Engineer: The target is a PAS domain-containing protein from Eubacteriales, possibly just one domain of it: MNDRLFCQIIDFFPYPIAIFTPQYNITLVNRAFETEIRRYALDPGNEAIRILLYKITDMQLATGVTRVFAGDTFFLEDLKNPFAMFSGITKQSATQPDRFHKAVIFPLSADNKRITHGVIVFMP

The starting design is a 65-residue minibinder: MLSEEELEEKYEIFAEFMGRERAAEFLSLYEEAVRRGDLEEAREISSFLTALAAALEAYRRRRRR

A model of the two together, with the target as the first chain:
């Protein structure tokens, strides 16, 4: 996957996007995602962002990020604090209203043979 | 490779979410890759555009409920 190309593509999208591996490492994010994470994190210099499965309290979200690698797409609604699953998030902004209550999680194949990444798009 | 019809369909769904100008800019990255003859890059972009458009169409249907 050409990360520089995908960075350009997803930066045009106004809603947060994160692309993750089967090991739950975040390999790409767009500017909307970075903006949203800054509302929750105090350290903008985090080099590695991960999805921390043990922090996911919503069962549909947990199912989506795990089963996307089986090839399914998931449409999630009524999410509460969905950014809490990412590493480096503090509880300092827990009192702020959530901006994004919906998400779509879908698979991506960089080699056109196997699912190599999951994509999550957050929506209001 | 996306046909002209497929590009127009994706443009319409993207424009609904980001507006016409940004949707056109979004799709121009695919068109530039095709113009350069970079078939692998164009295939990667088209695969992502297709998946994202399908996801946005499904989200739009759920919003109508």
């Amino acid at each position: 996957m050409n990360d520089r190309l995908f960075c350009q593509i997803i930066d045009f999208f106004p809603y947060p996007i994160a692309i993750f591996t089967p090991q739950y490492n975040i390999t790409l994010v767009n500017r909307a995602f970075e903006t949203e994470i800054r509302r929750y994190a105090l350290d903008p210099g985090n080099e590695a962002i991960r999805i921390l499965l043990y922090k996911i309290t919503d069962m549909q979200l947990a199912t989506g990020v795990t089963r996307v690698f089986a090839g399914d797409t998931f449409f999630l609604e009524d999410l509460k604090n969905p950014f809490a699953m990412f590493s480096g998030i503090t509880k300092q902004s827990a009192t702020q209203p959530d901006r994004f209550h919906k998400a779509v999680i879908f698979p991506l194949s960089a080699d056109n043979k196997r699912i190599t990444h999951g994509v999550i798009v957050f929506m209001p | 490779m996306l046909s002209e019809e497929e590009l127009e369909e994706k443009y319409e769904i993207f424009a609904e979410f980001m507006g016409r100008e940004r949707a056109a800019e979004f799709l121009s990255l695919y068109e530039e890759a095709v113009r350069r003859g970079d078939l692998e890059e164009a295939r990667e972009i088209s695969s992502f555009l297709t998946a994202l458009a399908a996801a946005l169409e499904a989200y739009r249907r759920r919003r109508r409920r």

Where do they meet?

Analyst: Binder helices 1 and 2 lie against the target's N-terminal helix and following loop, around I9, F12 and F13. Helix 3 runs from target L5 and F6 across strands bearing F106, V104 and F75. All structures and binding changes here are computed, not measured.

Engineer: What does the edit L56T do in helix 3?

Analyst: It is predicted to be neutral. Leucine rests on target F13, while the shorter threonine only grazes F13 and M123, so that packing seems dispensable. The starting design remains the incumbent.

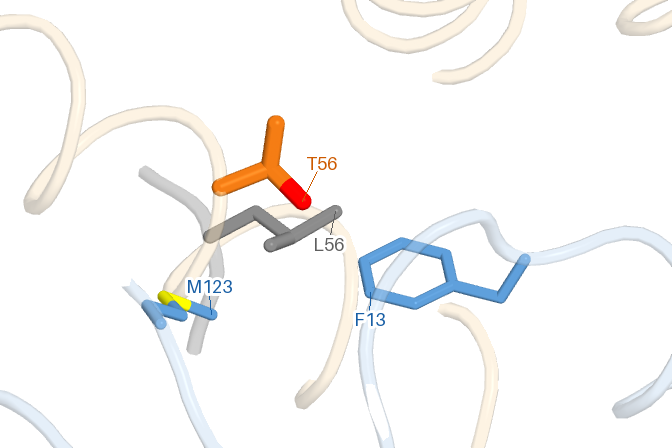
L56T beside target F13 and M123, with the old side chain gray, the new one orange and target residues blue. In every panel, a dashed line is a polar contact in that particular model; the text goes by what most predictions agree on, which may be fewer bonds.

Engineer: And A58E, further along that helix?

Analyst: It scores above the incumbent and replaces it. Both side chains touch target F75, so the contacts leave the gain unexplained. Glutamate's longer chain may cover more of the ring.

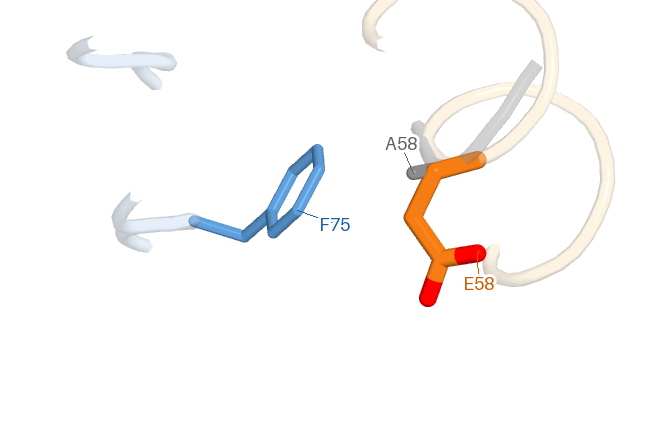
A58E with target F75.

Engineer: How about E44H, also in helix 3?

Analyst: No change is expected, and it is not kept. Glutamate only brushes the target. Histidine contacts target M1 and A110 and hydrogen-bonds to the A110 backbone, without evident benefit.

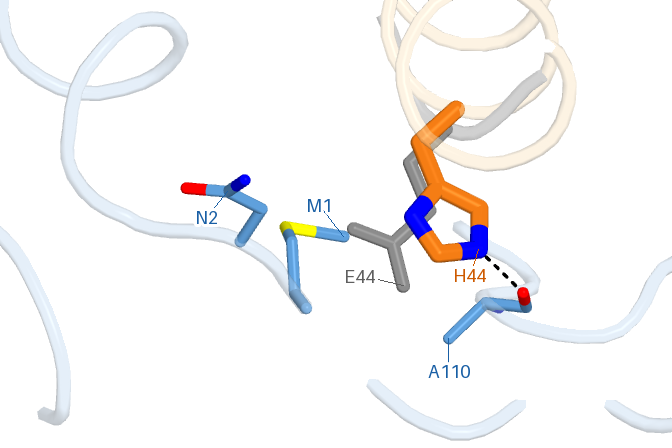
E44H with target M1, N2 and A110.

Engineer: What about F48E, mid-helix 3?

Analyst: It is predicted to be strongly deleterious and is discarded. Phenylalanine sits among target F6, I10, F106, L108 and V119, whereas the variant cannot be placed reliably. Burying a charge in that hydrophobic patch is probably too costly.

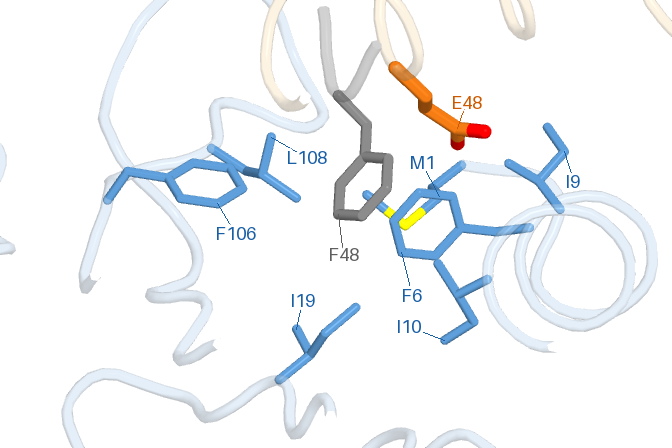
F48E with target F6, I9, I10, F106 and L108.

Engineer: And its neighbor, with S47N?

Analyst: That scores level with the incumbent, so serine stays. Serine skims target S109, while asparagine hydrogen-bonds to the S109 backbone and to N112. Such bonds may merely replace bonds to water.

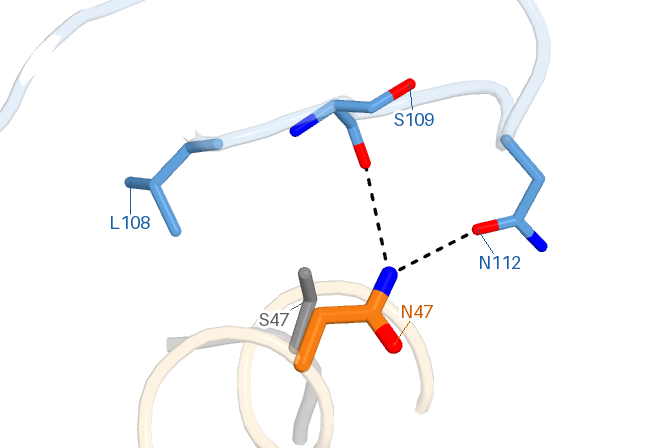
S47N with target L108, S109 and N112.

Engineer: What if M18I in helix 1 joins E40R and E44L in helix 3?

Analyst: The set is predicted to be beneficial and becomes the incumbent. R40 gains a salt bridge to target D3. L44 lies against target D3, F6, L108 and A110, where glutamate made only glancing contact. I18 keeps target F13 and trades F12 for P14. Better charge pairing and hydrophobic coverage are plausible causes, but no edit is isolated.

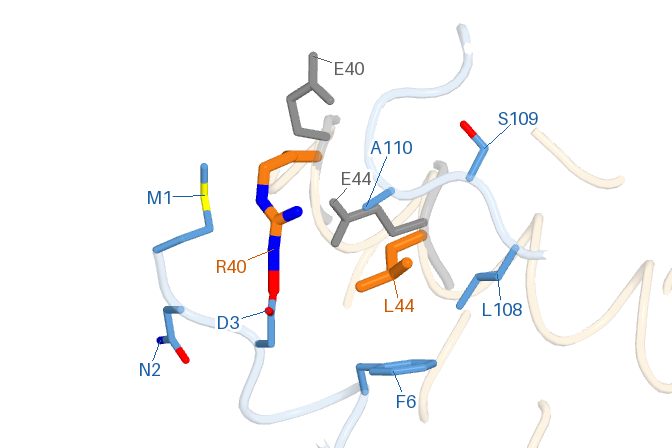
E44L and E40R with target D3, F6, L108 and A110.

Engineer: How do L29F and R36Q fare in helix 2?

Analyst: Together they are predicted to be neutral, and neither is retained. F29 covers target Q8, I9 and F12 as leucine does. Q36 removes a positive charge near target R4 but loosens contact with L5, effects that may cancel.

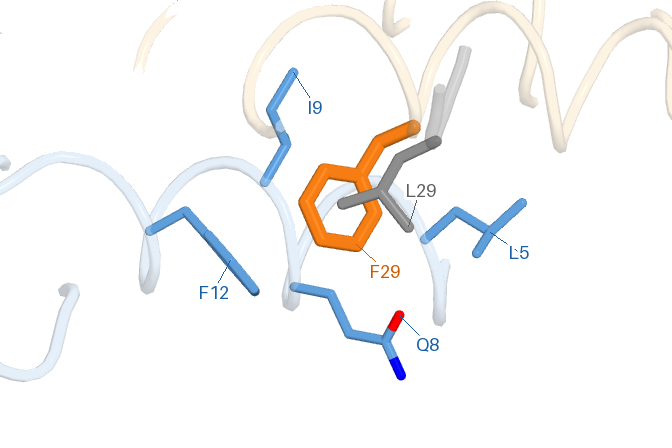
L29F with target L5, Q8, I9 and F12.

Engineer: What about E41Y, A51E and Y59L, all in helix 3?

Analyst: They score far below the incumbent and are rejected, with no dependable pose. In the incumbent, E41 hydrogen-bonds to the backbone of target R4, L5 and F6, A51 faces F106, and Y59 contacts F75, K102 and M123. Lost bonds, a charge against an aromatic ring or reduced packing could each contribute.

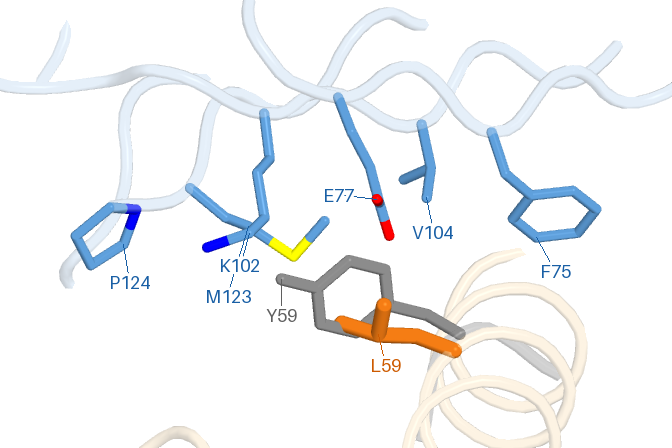
Y59L laid onto the earlier design's pose, with target F75, K102 and M123.

Engineer: And D38N, in the loop before helix 3, with L44W?

Analyst: The pair is expected to hurt, so it is dropped. Neither residue at 38 holds a target contact. Tryptophan gains target S109 but leaves D3, while binder R40 loses its salt bridge and E41 its bond to target F6. The bulky ring may displace its neighbors.

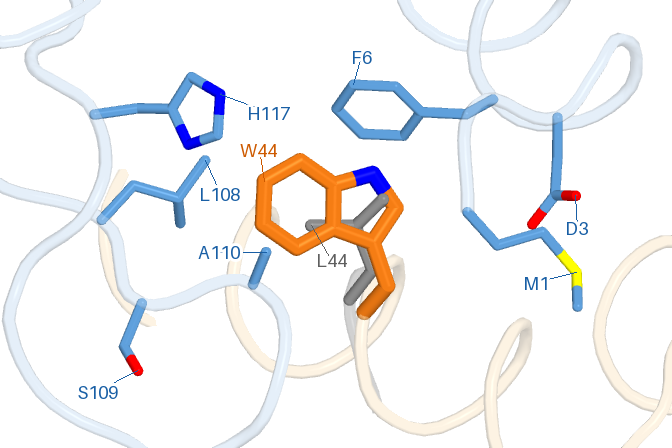
L44W with target D3, F6, L108, S109 and A110.

Engineer: What happens with F26A in helix 2 and L52M in helix 3?

Analyst: They score far above the incumbent and take its place. Alanine keeps target I9 and F12 but gives up F13. Methionine keeps F13 and exchanges F106 for V121. Binder F14 now reaches target F13, and binder R22 reaches F12. Less bulk and a flexible side chain may let the helices settle better, though the credit cannot be divided.

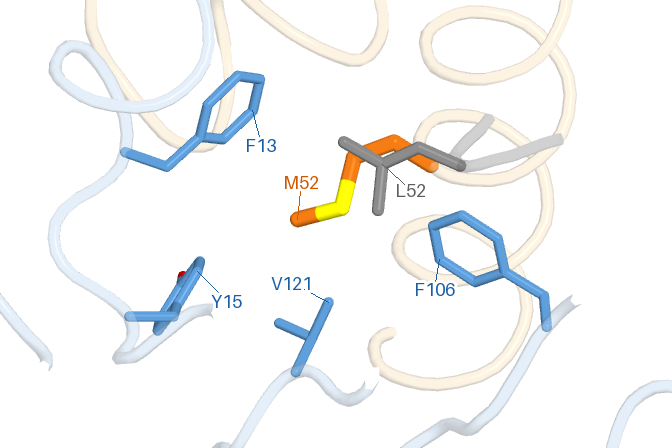
L52M with target F13, Y15, F106 and V121.

Engineer: How about I18V with E58S?

Analyst: They are predicted to be deleterious and are set aside. Valine keeps target F13 but loses F12, while serine still touches F75. Both side chains shrink, so thinner coverage of these rings may be responsible.

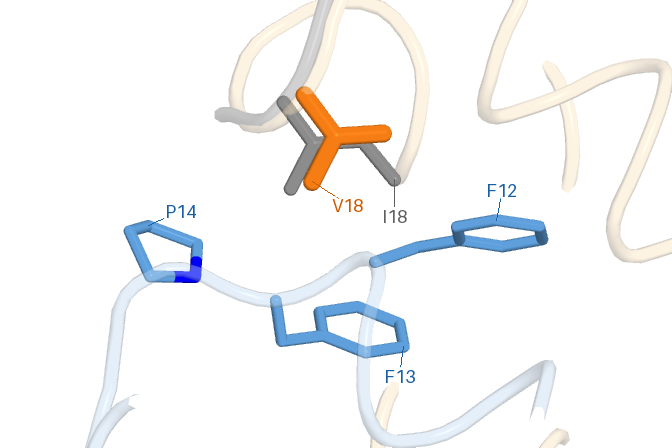
I18V with target F12, F13 and P14.

Engineer: And L29S, E41A and R62K, across helices 2 and 3?

Analyst: These are expected to hurt badly, leaving the incumbent unchanged. S29 loses target Q8 and F12, and A41 loses L5 and the backbone bonds. K62 keeps the salt bridge to target E77 but leaves F75. Binder A26 also loses I9 and F12, suggesting a looser hold on the target's helix.

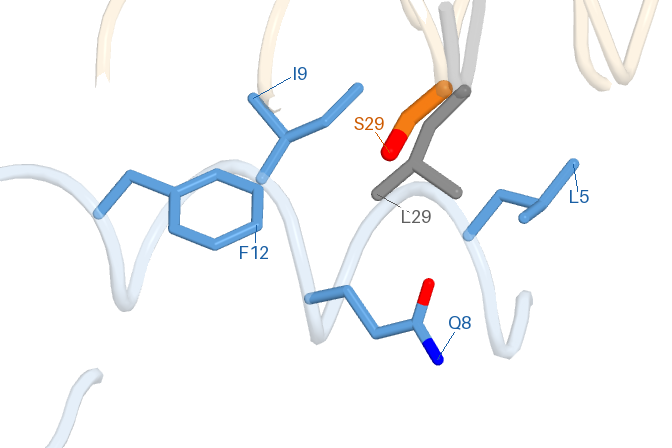
L29S with target L5, Q8, I9 and F12.

Engineer: What about I18V with A51Y and A55F?

Analyst: That trial scores below the incumbent and is not adopted. V18 again loses target F12. On the strands, Y51 adds target T73 and P107, and F55 adds T73, F75 and F106. The rings may crowd the sheet, or valine may account for the decline.

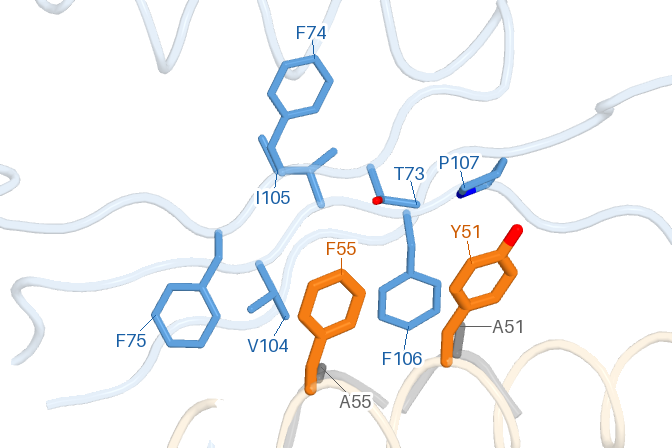
A55F and A51Y with target T73, F75, V104, F106 and P107.

Engineer: How do F17W in helix 1 and R43A in helix 3 do?

Analyst: They are predicted to be neutral, so the incumbent stands. Tryptophan leans on target Y15, which phenylalanine only grazes, and alanine touches target A110 as arginine does. Both positions seem tolerant.

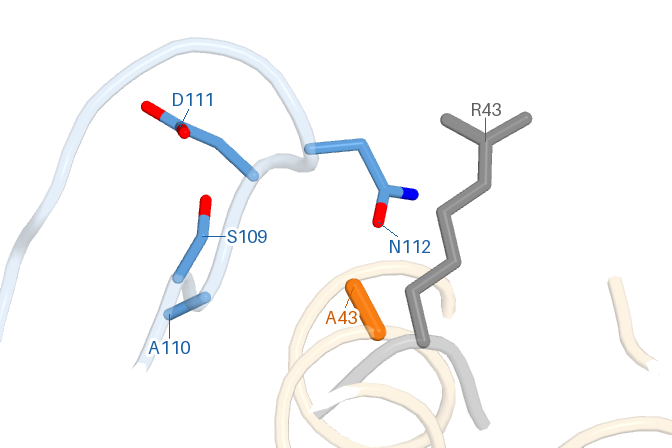
R43A with target S109, A110, D111 and N112.

Engineer: And L29V, R40L and L56K?

Analyst: The combination is predicted to be strongly deleterious and is abandoned. V29 gains target L5 but loses Q8 and F12, L40 forfeits the D3 salt bridge, and K56 makes no lasting contact. Binder Y59 also loses its bond to target P124. As with serine, a shorter residue at 29 may underfill the site.

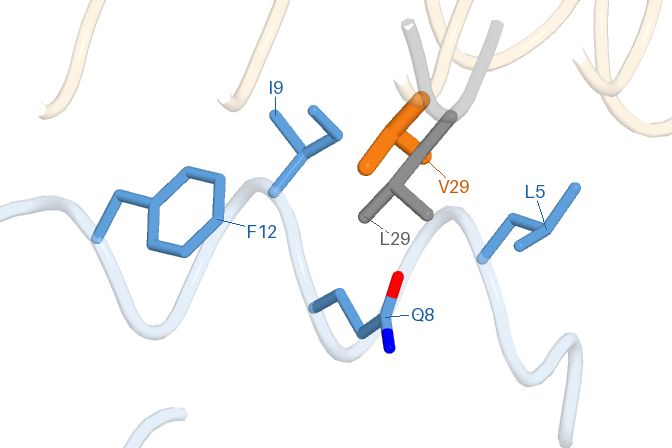
L29V with target L5, Q8, I9 and F12.

Engineer: What does I45V do alongside E58A, both in helix 3?

Analyst: The pair scores far below the incumbent, which stays. Valine keeps target F6 and I9 but loses L5. Alanine still touches F75, yet binder R62 loses its salt bridge to target E77. Since alanine also scores below glutamate in the earlier single edit, the reversal probably contributes.

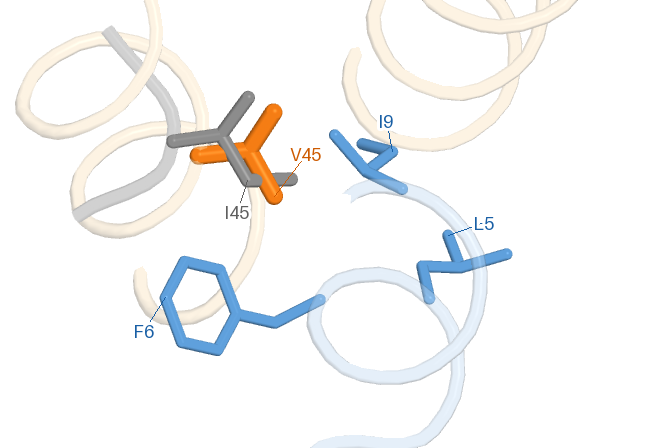
I45V with target L5, F6 and I9.

Engineer: What about A26I alone?

Analyst: It is expected to make no difference, and alanine remains. Isoleucine keeps target I9 and F12 and adds F13, so there appears to be room for more than a methyl group, but no reward.

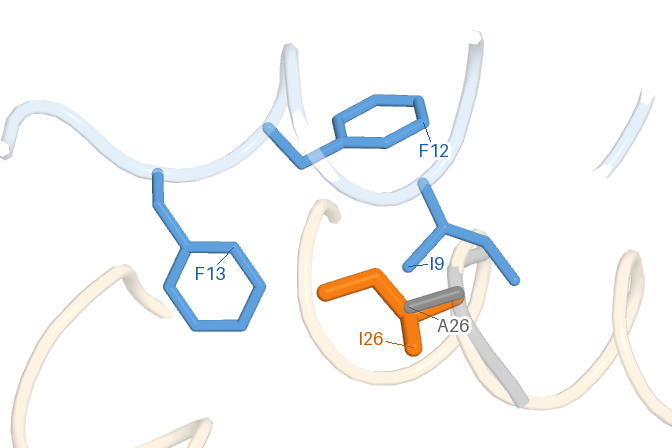
A26I with target I9, F12 and F13.

Engineer: And A26T with R40L and E41L?

Analyst: They score about even with the incumbent and are not carried forward. T26 loses target F12. L40 gives up the salt bridge to target D3, but binder R36 forms one instead. L41 loses the backbone bonds yet keeps target D3 and L5, and removes a negative charge beside D3. These changes may offset each other, so neither R40 nor E41 looks indispensable.

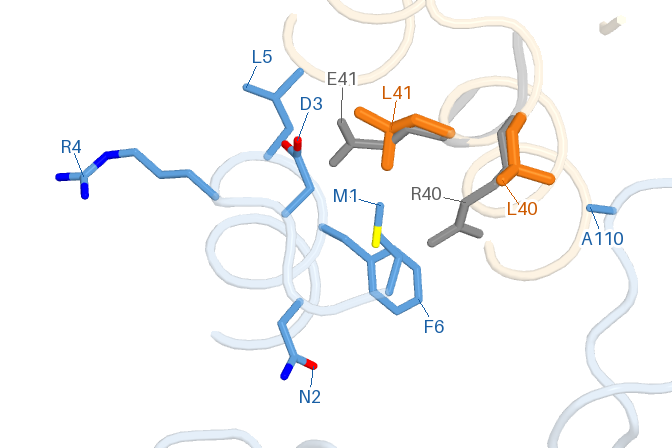
E41L and R40L with target D3, R4, L5, F6 and A110.

Engineer: Which design comes out best?

Analyst: The one carrying M18I, F26A, E40R, E44L, L52M and A58E, which scores far above the start and has a confidently modelled interface: MLSEEELEEKYEIFAEFIGRERAAEALSLYEEAVRRGDLREARLISSFLTAMAAALEEYRRRRRR

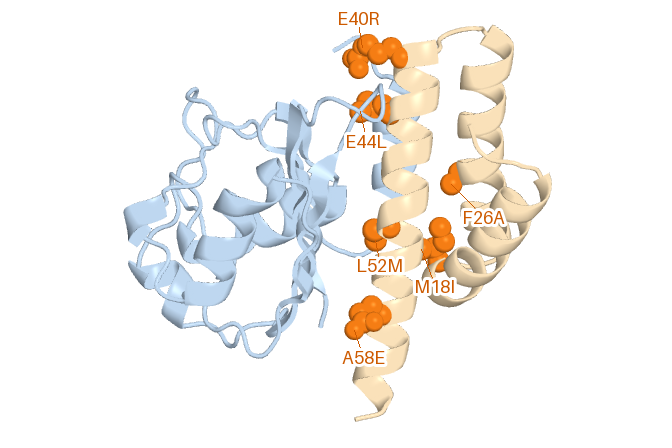
The final complex, with the target pale blue, the binder pale orange and side chains that differ from the start as orange spheres.

Engineer: So what does this target want from a binder?

Analyst: The predictions favor a hydrophobic center, with binder F48 against target F6, I9, I10, F13 and F106, flanked by L44, I45 and M52. Over target F12 and its neighbors, they favor isoleucine at 18, leucine or phenylalanine at 29, and alanine or isoleucine at 26. Alanines at 51 and 55 fit against the sheet.

At the edges, they favor E58 and Y59 on target F75, R62 paired with target E77, and an arginine near target D3. Binder E41 bonds to the start of the target's helix, though leucine is tolerated there in one combination.

The clearest thing to avoid is a negative charge at 48. Shortening 18, 29, 45 or 58, or placing large rings at 44, 51 or 55, also looks unfavorable, although that evidence comes mostly from combined edits. Extra peripheral hydrogen bonds alone bring no predicted gain.